# Designing a nanobody against aspartate 1-decarboxylase

Target, aspartate 1-decarboxylase: MMRTLFKSKIHRATVTQADLHYVGSVTVDAALMEAADLLPGELVHIVDIDNGARLETYVIEGERGSGVIGINGAAAHLVHPGDLVILISYAQVDDAEARAFVPRVVHVDADNRIVALGSDASAPVPGSRTERSPQAVVAGG

Starting nanobody (both chains are numbered sequentially, without an antibody numbering scheme): EVQLVESGGGLVQAGESLRLSCAASGSNLSDAPVGWYRQPPGKQREGVAAILRSSKKFYAESVKGRFAISKANAKNTVYLQMNSLRPEDTAVYYCKVQEYGVLYWGQGTQVTVSS

Computed backbone of the complex, before any changes:
């Protein structure tokens, strides 16, 4: 039996460009793709935190280290530069492997640089003064 | 706590200009992505302009060449200069700030453009 499991997410990244003139896709910094185990052409789900829009598209490799999250095509009417988004990928995993499967969680800063890698989908945004954990409060802010 | 206060809205005639201001407290805008959004009557909130942390600016296609976003870091304030206003620019305008993956919105300021 195969299960569809959460494979990875890039949590609350900032959209850096939107262009109606490109074929529908999302351009993602290659370093983020690598951390999130995303291949060029891979299906990704996008959730826009600013307005609640949800869509799916495929990933195009962007310049490594640029922080690019580029929304291409008609989705640019809904997802704007400056919006926070979550990029989510899923995997088909057999039942035995699924019971030990560990997802990848990529946390980024406002420049879309990686600030934490983990496996806990419920982890708060690192450094948030509003989304606190006991450890974040101890960190002074 | 982060608070955002918009001002500068009002009733104007088509072709006139307005300057919106958004004063922030509890957050330092110099390092934060900031933006202006608007909600036209009976429609969903839409993006108008943004300044990313890289300082790159973005404008919605409908306002390019007419609107200009800026920020004054010494005053912790974001501005939206709105020129050549049209009746379709009528909306409640909101400023937005990101802080560590969390969005903060102002309460909004009404802009009404009569023909």
């Amino acid at each position: 039996m195969m299960r569809t499991l959460f494979k990875s997410k890039i949590h609350r990244a900032t959209v850096t460009q939107a262009d109606l003139h490109y074929v529908g896709s999302v351009t993602v910094d290659a370093a983020l793709m690598e951390a999130a185990d995303l291949l060029p052409g891979e299906l990704v789900h996008i959730v826009d935190i600013d307005n609640g829009a949800r869509l799916e598209t495929y990933v195009i490799e962007g310049e490594r280290g640029s922080g690019v999250i580029g929304i291409n095509g008609a989705a640019a009417h809904l997802v704007h530069p400056g919006d926070l988004v979550i990029l989510i990928s899923y995997a088909q995993v057999d039942d035995a492997e699924a019971r030990a499967f560990v997802p990848r969680v990529v946390h980024v800063d406002a420049d879309n640089r990686i600030v934490a890698l983990g496996s806990d989908a419920s982890a708060p945004v690192p450094g948030s003064r509003t989304e606190r954990s006991p450890q974040a409060v101890v960190a002074g802010g | 706590e982060v608070q955002l206060v918009e001002s500068g809205g009002g009733l104007v005639q088509a072709g006139e200009s307005l300057r919106l201001s958004c004063a922030a407290s509890g957050s330092n805008l110099s390092d934060a992505p900031v933006g202006w959004y608007r909600q036209p009557p009976g429609k969903q909130r839409e993006g108008v302009a943004a300044i990313l942390r890289s300082s790159k600016k973005f404008y919605a296609e409908s306002v390019k060449g007419r609107f200009a976003i800026s920020k004054a870091n010494a005053k912790n304030t974001v501005y939206l200069q709105m020129n050549s206003l049209r009746p379709e620019d009528t909306a409640v305008y909101y400023c937005k700030v990101q802080e560590y993956g969390v969005l903060y919105w102002g309460q909004g300021t009404q802009v009404t453009v009569s023909s």

All structures and binding outcomes here are computer predictions, not measurements.

## CDR3 and the CDR2 flank

The first design makes the CDR3 edit p.Val102His and ranks lower than the template, meaning the best design so far. Val102 only grazes the target's Arg12, Leu84, Ser128, Thr130 and Glu131. With histidine there is no reliable docked structure, so the cause is uncertain, though a rigid ring may fit this spot poorly.

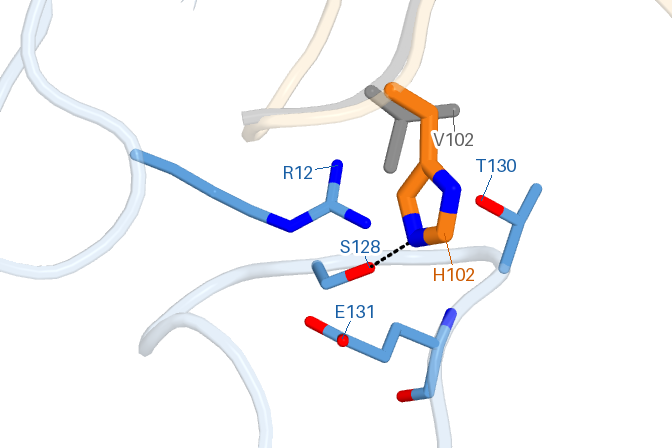
The site of p.Val102His, with the old side chain gray, the new one orange, and the target's Arg12, Ser128, Thr130 and Glu131 blue. These views use one predicted model apiece and draw its polar contacts as dashes; a bond that most other predictions lack is treated as absent in the text.

In CDR2, p.Phe58Tyr is predicted to weaken binding. Phe58 rests against the target's Pro81, a typical pairing of an aromatic ring with proline. Tyrosine adds only a hydroxyl, yet its placement becomes uncertain, perhaps because that group finds no partner.

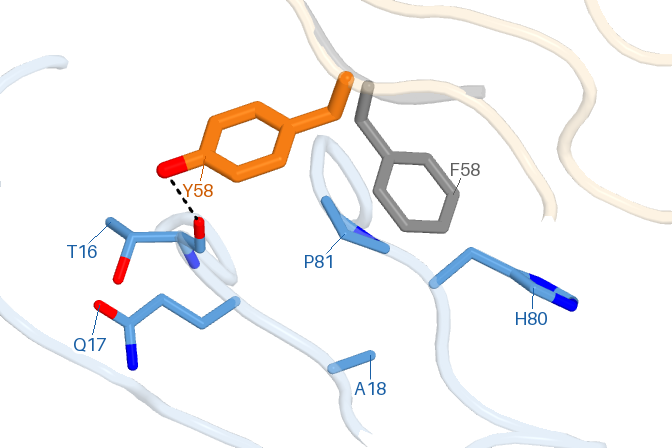
The edit p.Phe58Tyr near target residues Thr16, His80 and Pro81.

The combination p.Ser54Asp/p.Gln98Ile/p.Glu99Ile/p.Gly101Thr ranks lower. In the template, Ser54 brushes the target's Asp111, Gln98 hydrogen-bonds to target Thr14, Glu99 forms a salt bridge with target Arg129, and the Gly101 backbone bonds to target Arg12. Isoleucines cannot make those polar side-chain contacts, but with no dependable structure, no single edit can be blamed.

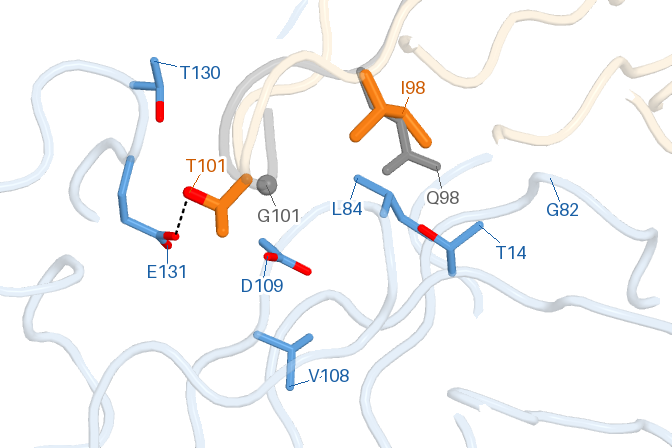
The edits p.Gln98Ile and p.Gly101Thr with target residues Thr14, Leu84, Val108 and Asp109.

With p.Leu103Asn, the design ranks about level with the template. Leu103 lies against the target's Ile49, Asp50 and Leu84. Asparagine, similar in shape, keeps Leu84, loses Ile49 and hydrogen-bonds to Asp50, apparently an even trade. The starting sequence remains the template.

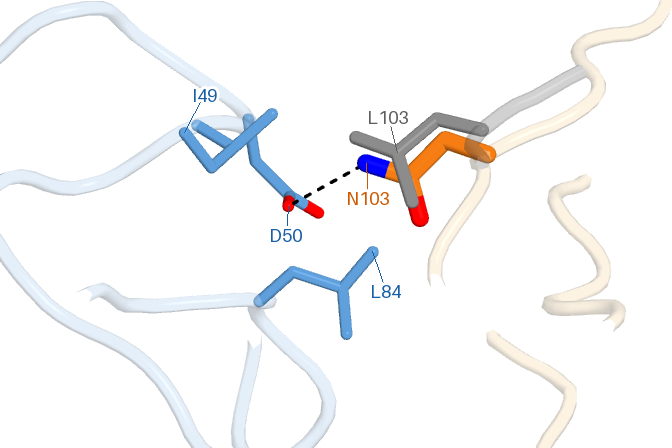
The edit p.Leu103Asn beside target residues Ile49, Asp50 and Leu84.

The edit p.Phe58Trp is predicted to strengthen binding and gives the new template. Where phenylalanine touches the target's Pro81, the broader indole covers His80 as well, probably burying more surface without tyrosine's projecting hydroxyl. Binder Leu52 also reaches Pro81, and framework Tyr37 exchanges its hydrogen bond to target Asp50 for packing against Asp50 and Asn51.

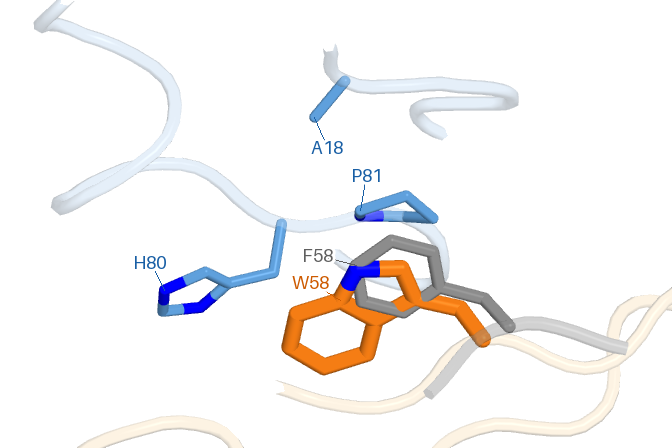
The edit p.Phe58Trp with target residues Ala18, His80 and Pro81.

## Around the target's Asp50 and Gly82

The design p.Gly26Glu/p.Trp58Leu/p.Lys96Arg/p.Leu103Tyr ranks far lower. Gly26 has no lasting contact, but Lys96 forms salt bridges with the target's Asp50 and Asp83 and bonds to the Gly82 backbone. Arginine keeps the charge with different geometry, while position 58 loses its ring and 103 gains one. Any of these could explain why the complex is no longer reliably modelled.

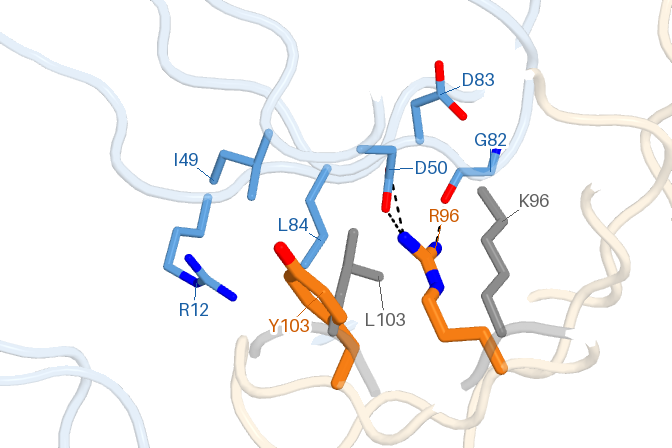
The edits p.Leu103Tyr and p.Lys96Arg among target residues Ile49, Asp50, Gly82 and Asp83.

A large weakening of binding is predicted for p.Leu52Pro/p.Gln98Met/p.Tyr100Glu/p.Leu103Met. In the template, Leu52 sits on the target's Thr16 and Pro81, Tyr100 on target Gly127, and Gln98 bonds to target Thr14 and the Gly82 backbone. Methionine lacks glutamine's amide, and proline may distort CDR2, but no trustworthy structure separates these effects.

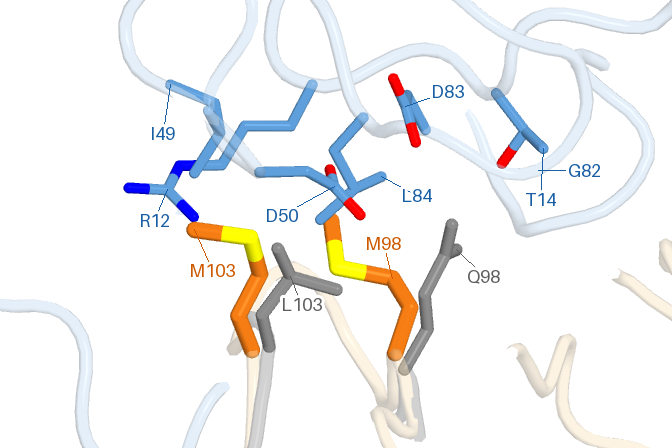
The edits p.Gln98Met and p.Leu103Met, laid onto the template's pose, near target residues Thr14, Asp50, Gly82 and Leu84.

## The Asp109 to Asp111 loop and its neighbours

With p.Arg53Asn, the design ranks higher and becomes the template, keeping Trp58. Arginine's packing and salt bridge with the target's Asp111 give way to a hydrogen bond to the same residue, and binder Leu103 loses touch with target Leu84. These contacts do not explain the gain, but the salt bridge appears dispensable here.

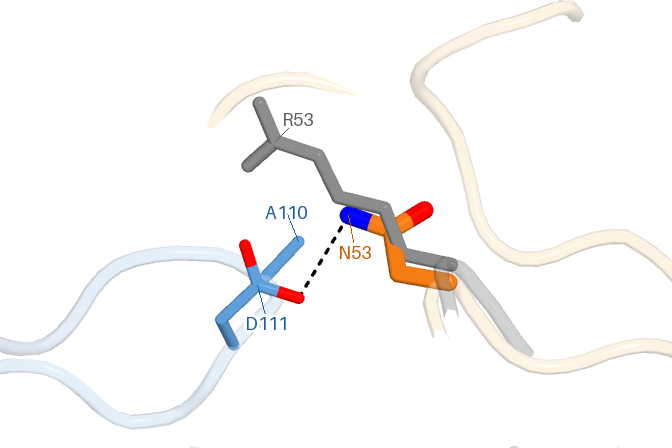
The edit p.Arg53Asn beside target residues Ala110 and Asp111.

On its own, p.Gly101Thr ranks far lower. Gly101 bonds through its backbone to the target's Arg12, and the variant has no convincing docked arrangement. Glycine allows backbone angles that threonine disfavors, which may matter with the surrounding loop as it stands.

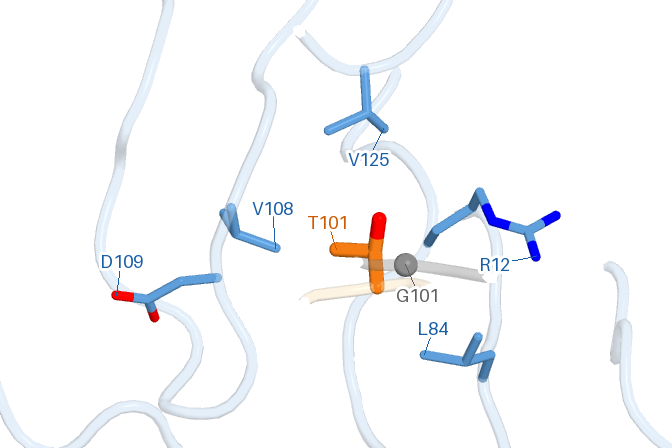
The edit p.Gly101Thr with target residues Arg12, Val108, Asp109 and Val125.

The set p.Pro33Thr/p.Leu52Tyr/p.Gly101Arg/p.Tyr104Arg is predicted to weaken binding greatly. In the template, Pro33 touches the target's Ala110, Leu52 nestles against target Thr16, Pro81 and Gly82, and Tyr104 bonds to target Thr130. Added bulk, or a new positive charge near target Arg12, could be responsible, but the modelled complex is too uncertain to tell.

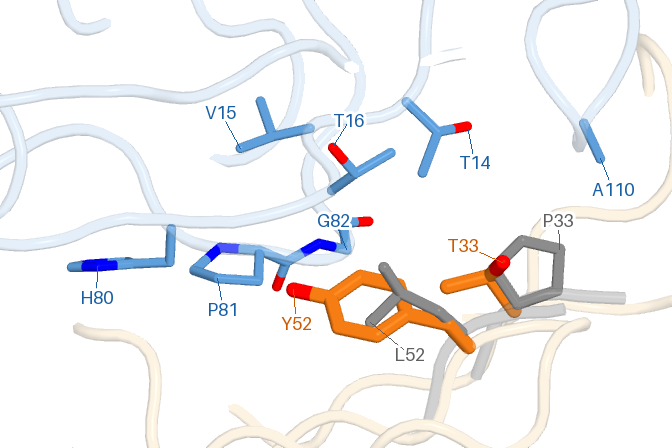
The edits p.Leu52Tyr and p.Pro33Thr, laid onto the template's pose, with target residues Thr14, Thr16, Pro81 and Ala110.

In CDR1, p.Pro33Asn leaves predicted binding essentially unchanged. Proline's packing on the target's Ala110 is replaced by hydrogen bonds to that residue's backbone and to Thr14, while binder Tyr100 loses contact with target Gly127. Gains and losses seem to cancel, and the template keeps Pro33.

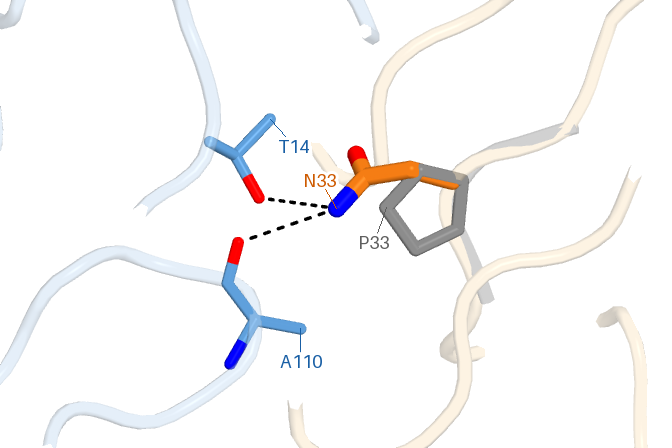
The edit p.Pro33Asn with target residues Thr14 and Ala110.

## The Asp50 and Pro81 patches

The edit p.Leu103Phe ranks far below the template. Leu103 now packs only against the target's Asp50, yet phenylalanine leaves the nanobody without a credible placement. A ring may be too bulky where leucine and asparagine both fit.

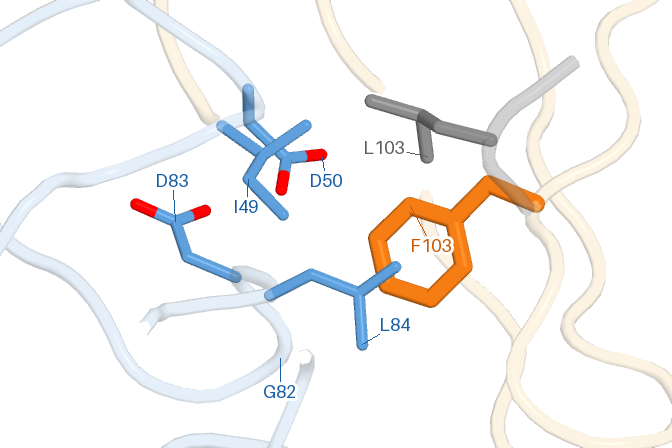
The edit p.Leu103Phe near target residues Ile49, Asp50 and Leu84.

Predicted binding weakens sharply with p.Leu52Tyr alone. Leucine fits against the target's Thr16, Pro81 and Gly82, whereas tyrosine yields no dependable structure and probably crowds them. This edit could by itself account for the drop in the earlier combination containing it, though that does not clear the others.

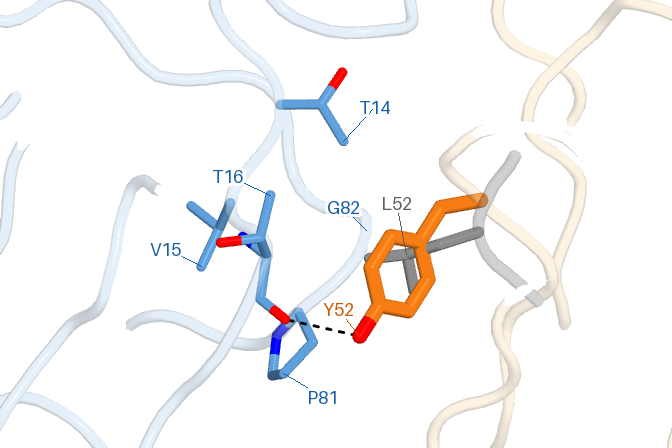
The edit p.Leu52Tyr beside target residues Thr16, Pro81 and Gly82.

The design with p.Leu103Met ranks much lower. Methionine is hydrophobic like leucine but longer and unbranched, and its position by the target's Asp50 cannot be modelled with confidence. Together with the asparagine and phenylalanine results, this suggests that compact shape matters more here than hydrophobicity.

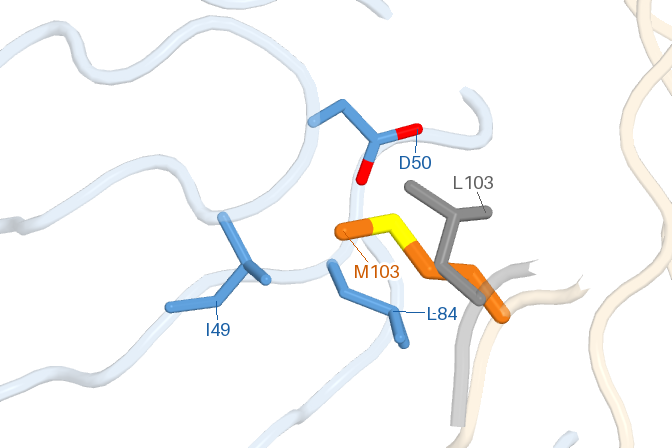
The edit p.Leu103Met with target residues Ile49, Asp50 and Leu84.

## CDR3 and the Val125 to Glu131 loop

For p.Tyr100Gly/p.Gly101Arg/p.Leu103Glu/p.Tyr104Arg, binding is predicted to be far weaker. The edits remove the tyrosines that touch the target's Gly127 and Thr130, and would put like charges near its Arg12 and Asp50. Lost packing and repulsion are both plausible, but no reliable structure confirms either.

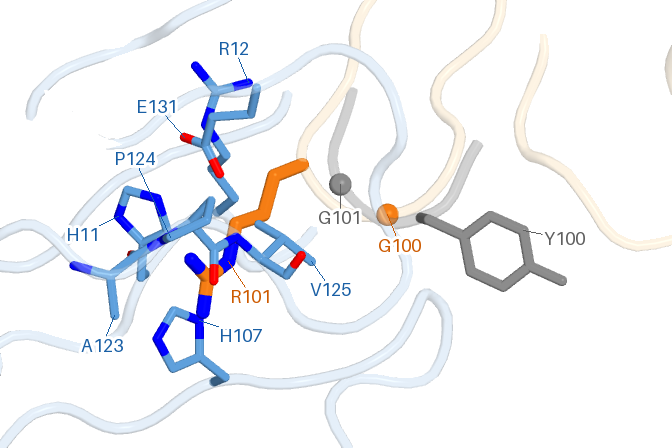
The edits p.Gly101Arg and p.Tyr100Gly, laid onto the template's pose, near target residues Arg12, Pro124, Val125 and Glu131.

The design p.Pro33Val/p.Asn53Arg/p.Gly101Thr/p.Val102Asp ranks higher and becomes the template. Val102 touches only the target's Glu131, whereas Asp102 lies along Ser128 to Thr130, hydrogen-bonding to the Ser128 and Thr130 side chains and the Arg129 and Thr130 backbone. A short carboxylate is well suited to such hydroxyl and backbone donors. Thr101 keeps the backbone bond to target Arg12 and packs against target Asp109 and Val125, which binder Tyr100 now also reaches while bonding to the target's Pro126 backbone.

Position 33 shifts from the target's Ala110 to Gly82, and the restored Arg53 regains its salt bridge with target Asp111. Hydrogen bonds are lost from binder Tyr37, Gln98 and Tyr104 to target Asn51, Gly82 and Thr130, respectively. No edit can take sole credit. Since p.Gly101Thr alone ranks far lower, its effect evidently depends on the accompanying edits, perhaps through Asp102 holding the loop in a suitable shape.

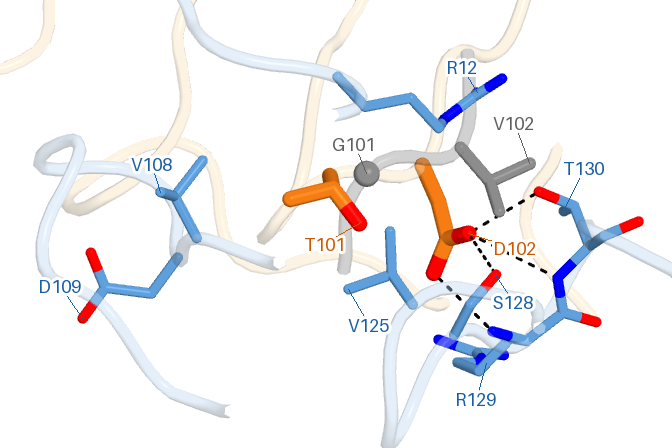
The edits p.Val102Asp and p.Gly101Thr with target residues Arg12, Asp109, Val125, Ser128, Arg129 and Thr130.

## The whole interface

This last design is the best overall, ranking far higher than the start, with a confidently modelled interface. Its net edits are p.Pro33Val/p.Phe58Trp/p.Gly101Thr/p.Val102Asp.

Final nanobody: EVQLVESGGGLVQAGESLRLSCAASGSNLSDAVVGWYRQPPGKQREGVAAILRSSKKWYAESVKGRFAISKANAKNTVYLQMNSLRPEDTAVYYCKVQEYTDLYWGQGTQVTVSS

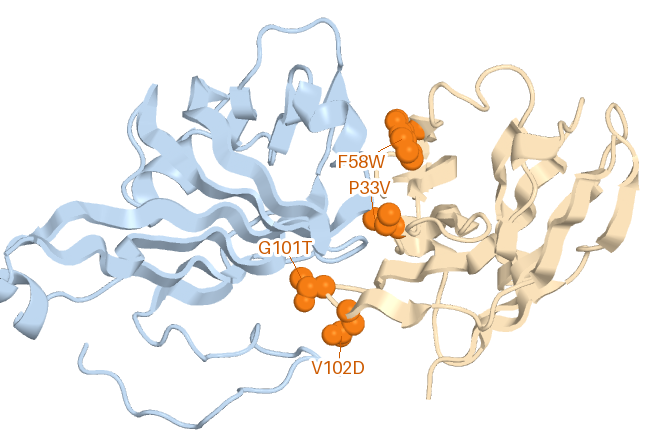
The final complex, with the target pale blue, the binder pale orange, and side chains that differ from the start as orange spheres.

The predictions favor a broad aromatic, tryptophan, at binder position 58 over the target's His80 and Pro81, with leucine at 52 against Thr16 and Gly82. The target's acidic Asp50 and Asp83 are met by binder Lys96 and Tyr37, and its Thr14 by the amide of Gln98, although these binder residues are never tested singly. Position 103 suits a compact side chain such as leucine or asparagine. Position 53 accommodates arginine or asparagine facing target Asp111, and 33 is fairly tolerant.

Along the target's Val125 to Thr130 loop, the favored arrangement is Tyr100, Thr101 and Asp102 together, accompanied by Val33 and Arg53. The predictions argue against tyrosine at 52 or 58, phenylalanine or methionine at 103, histidine at 102, and threonine at 101 introduced alone.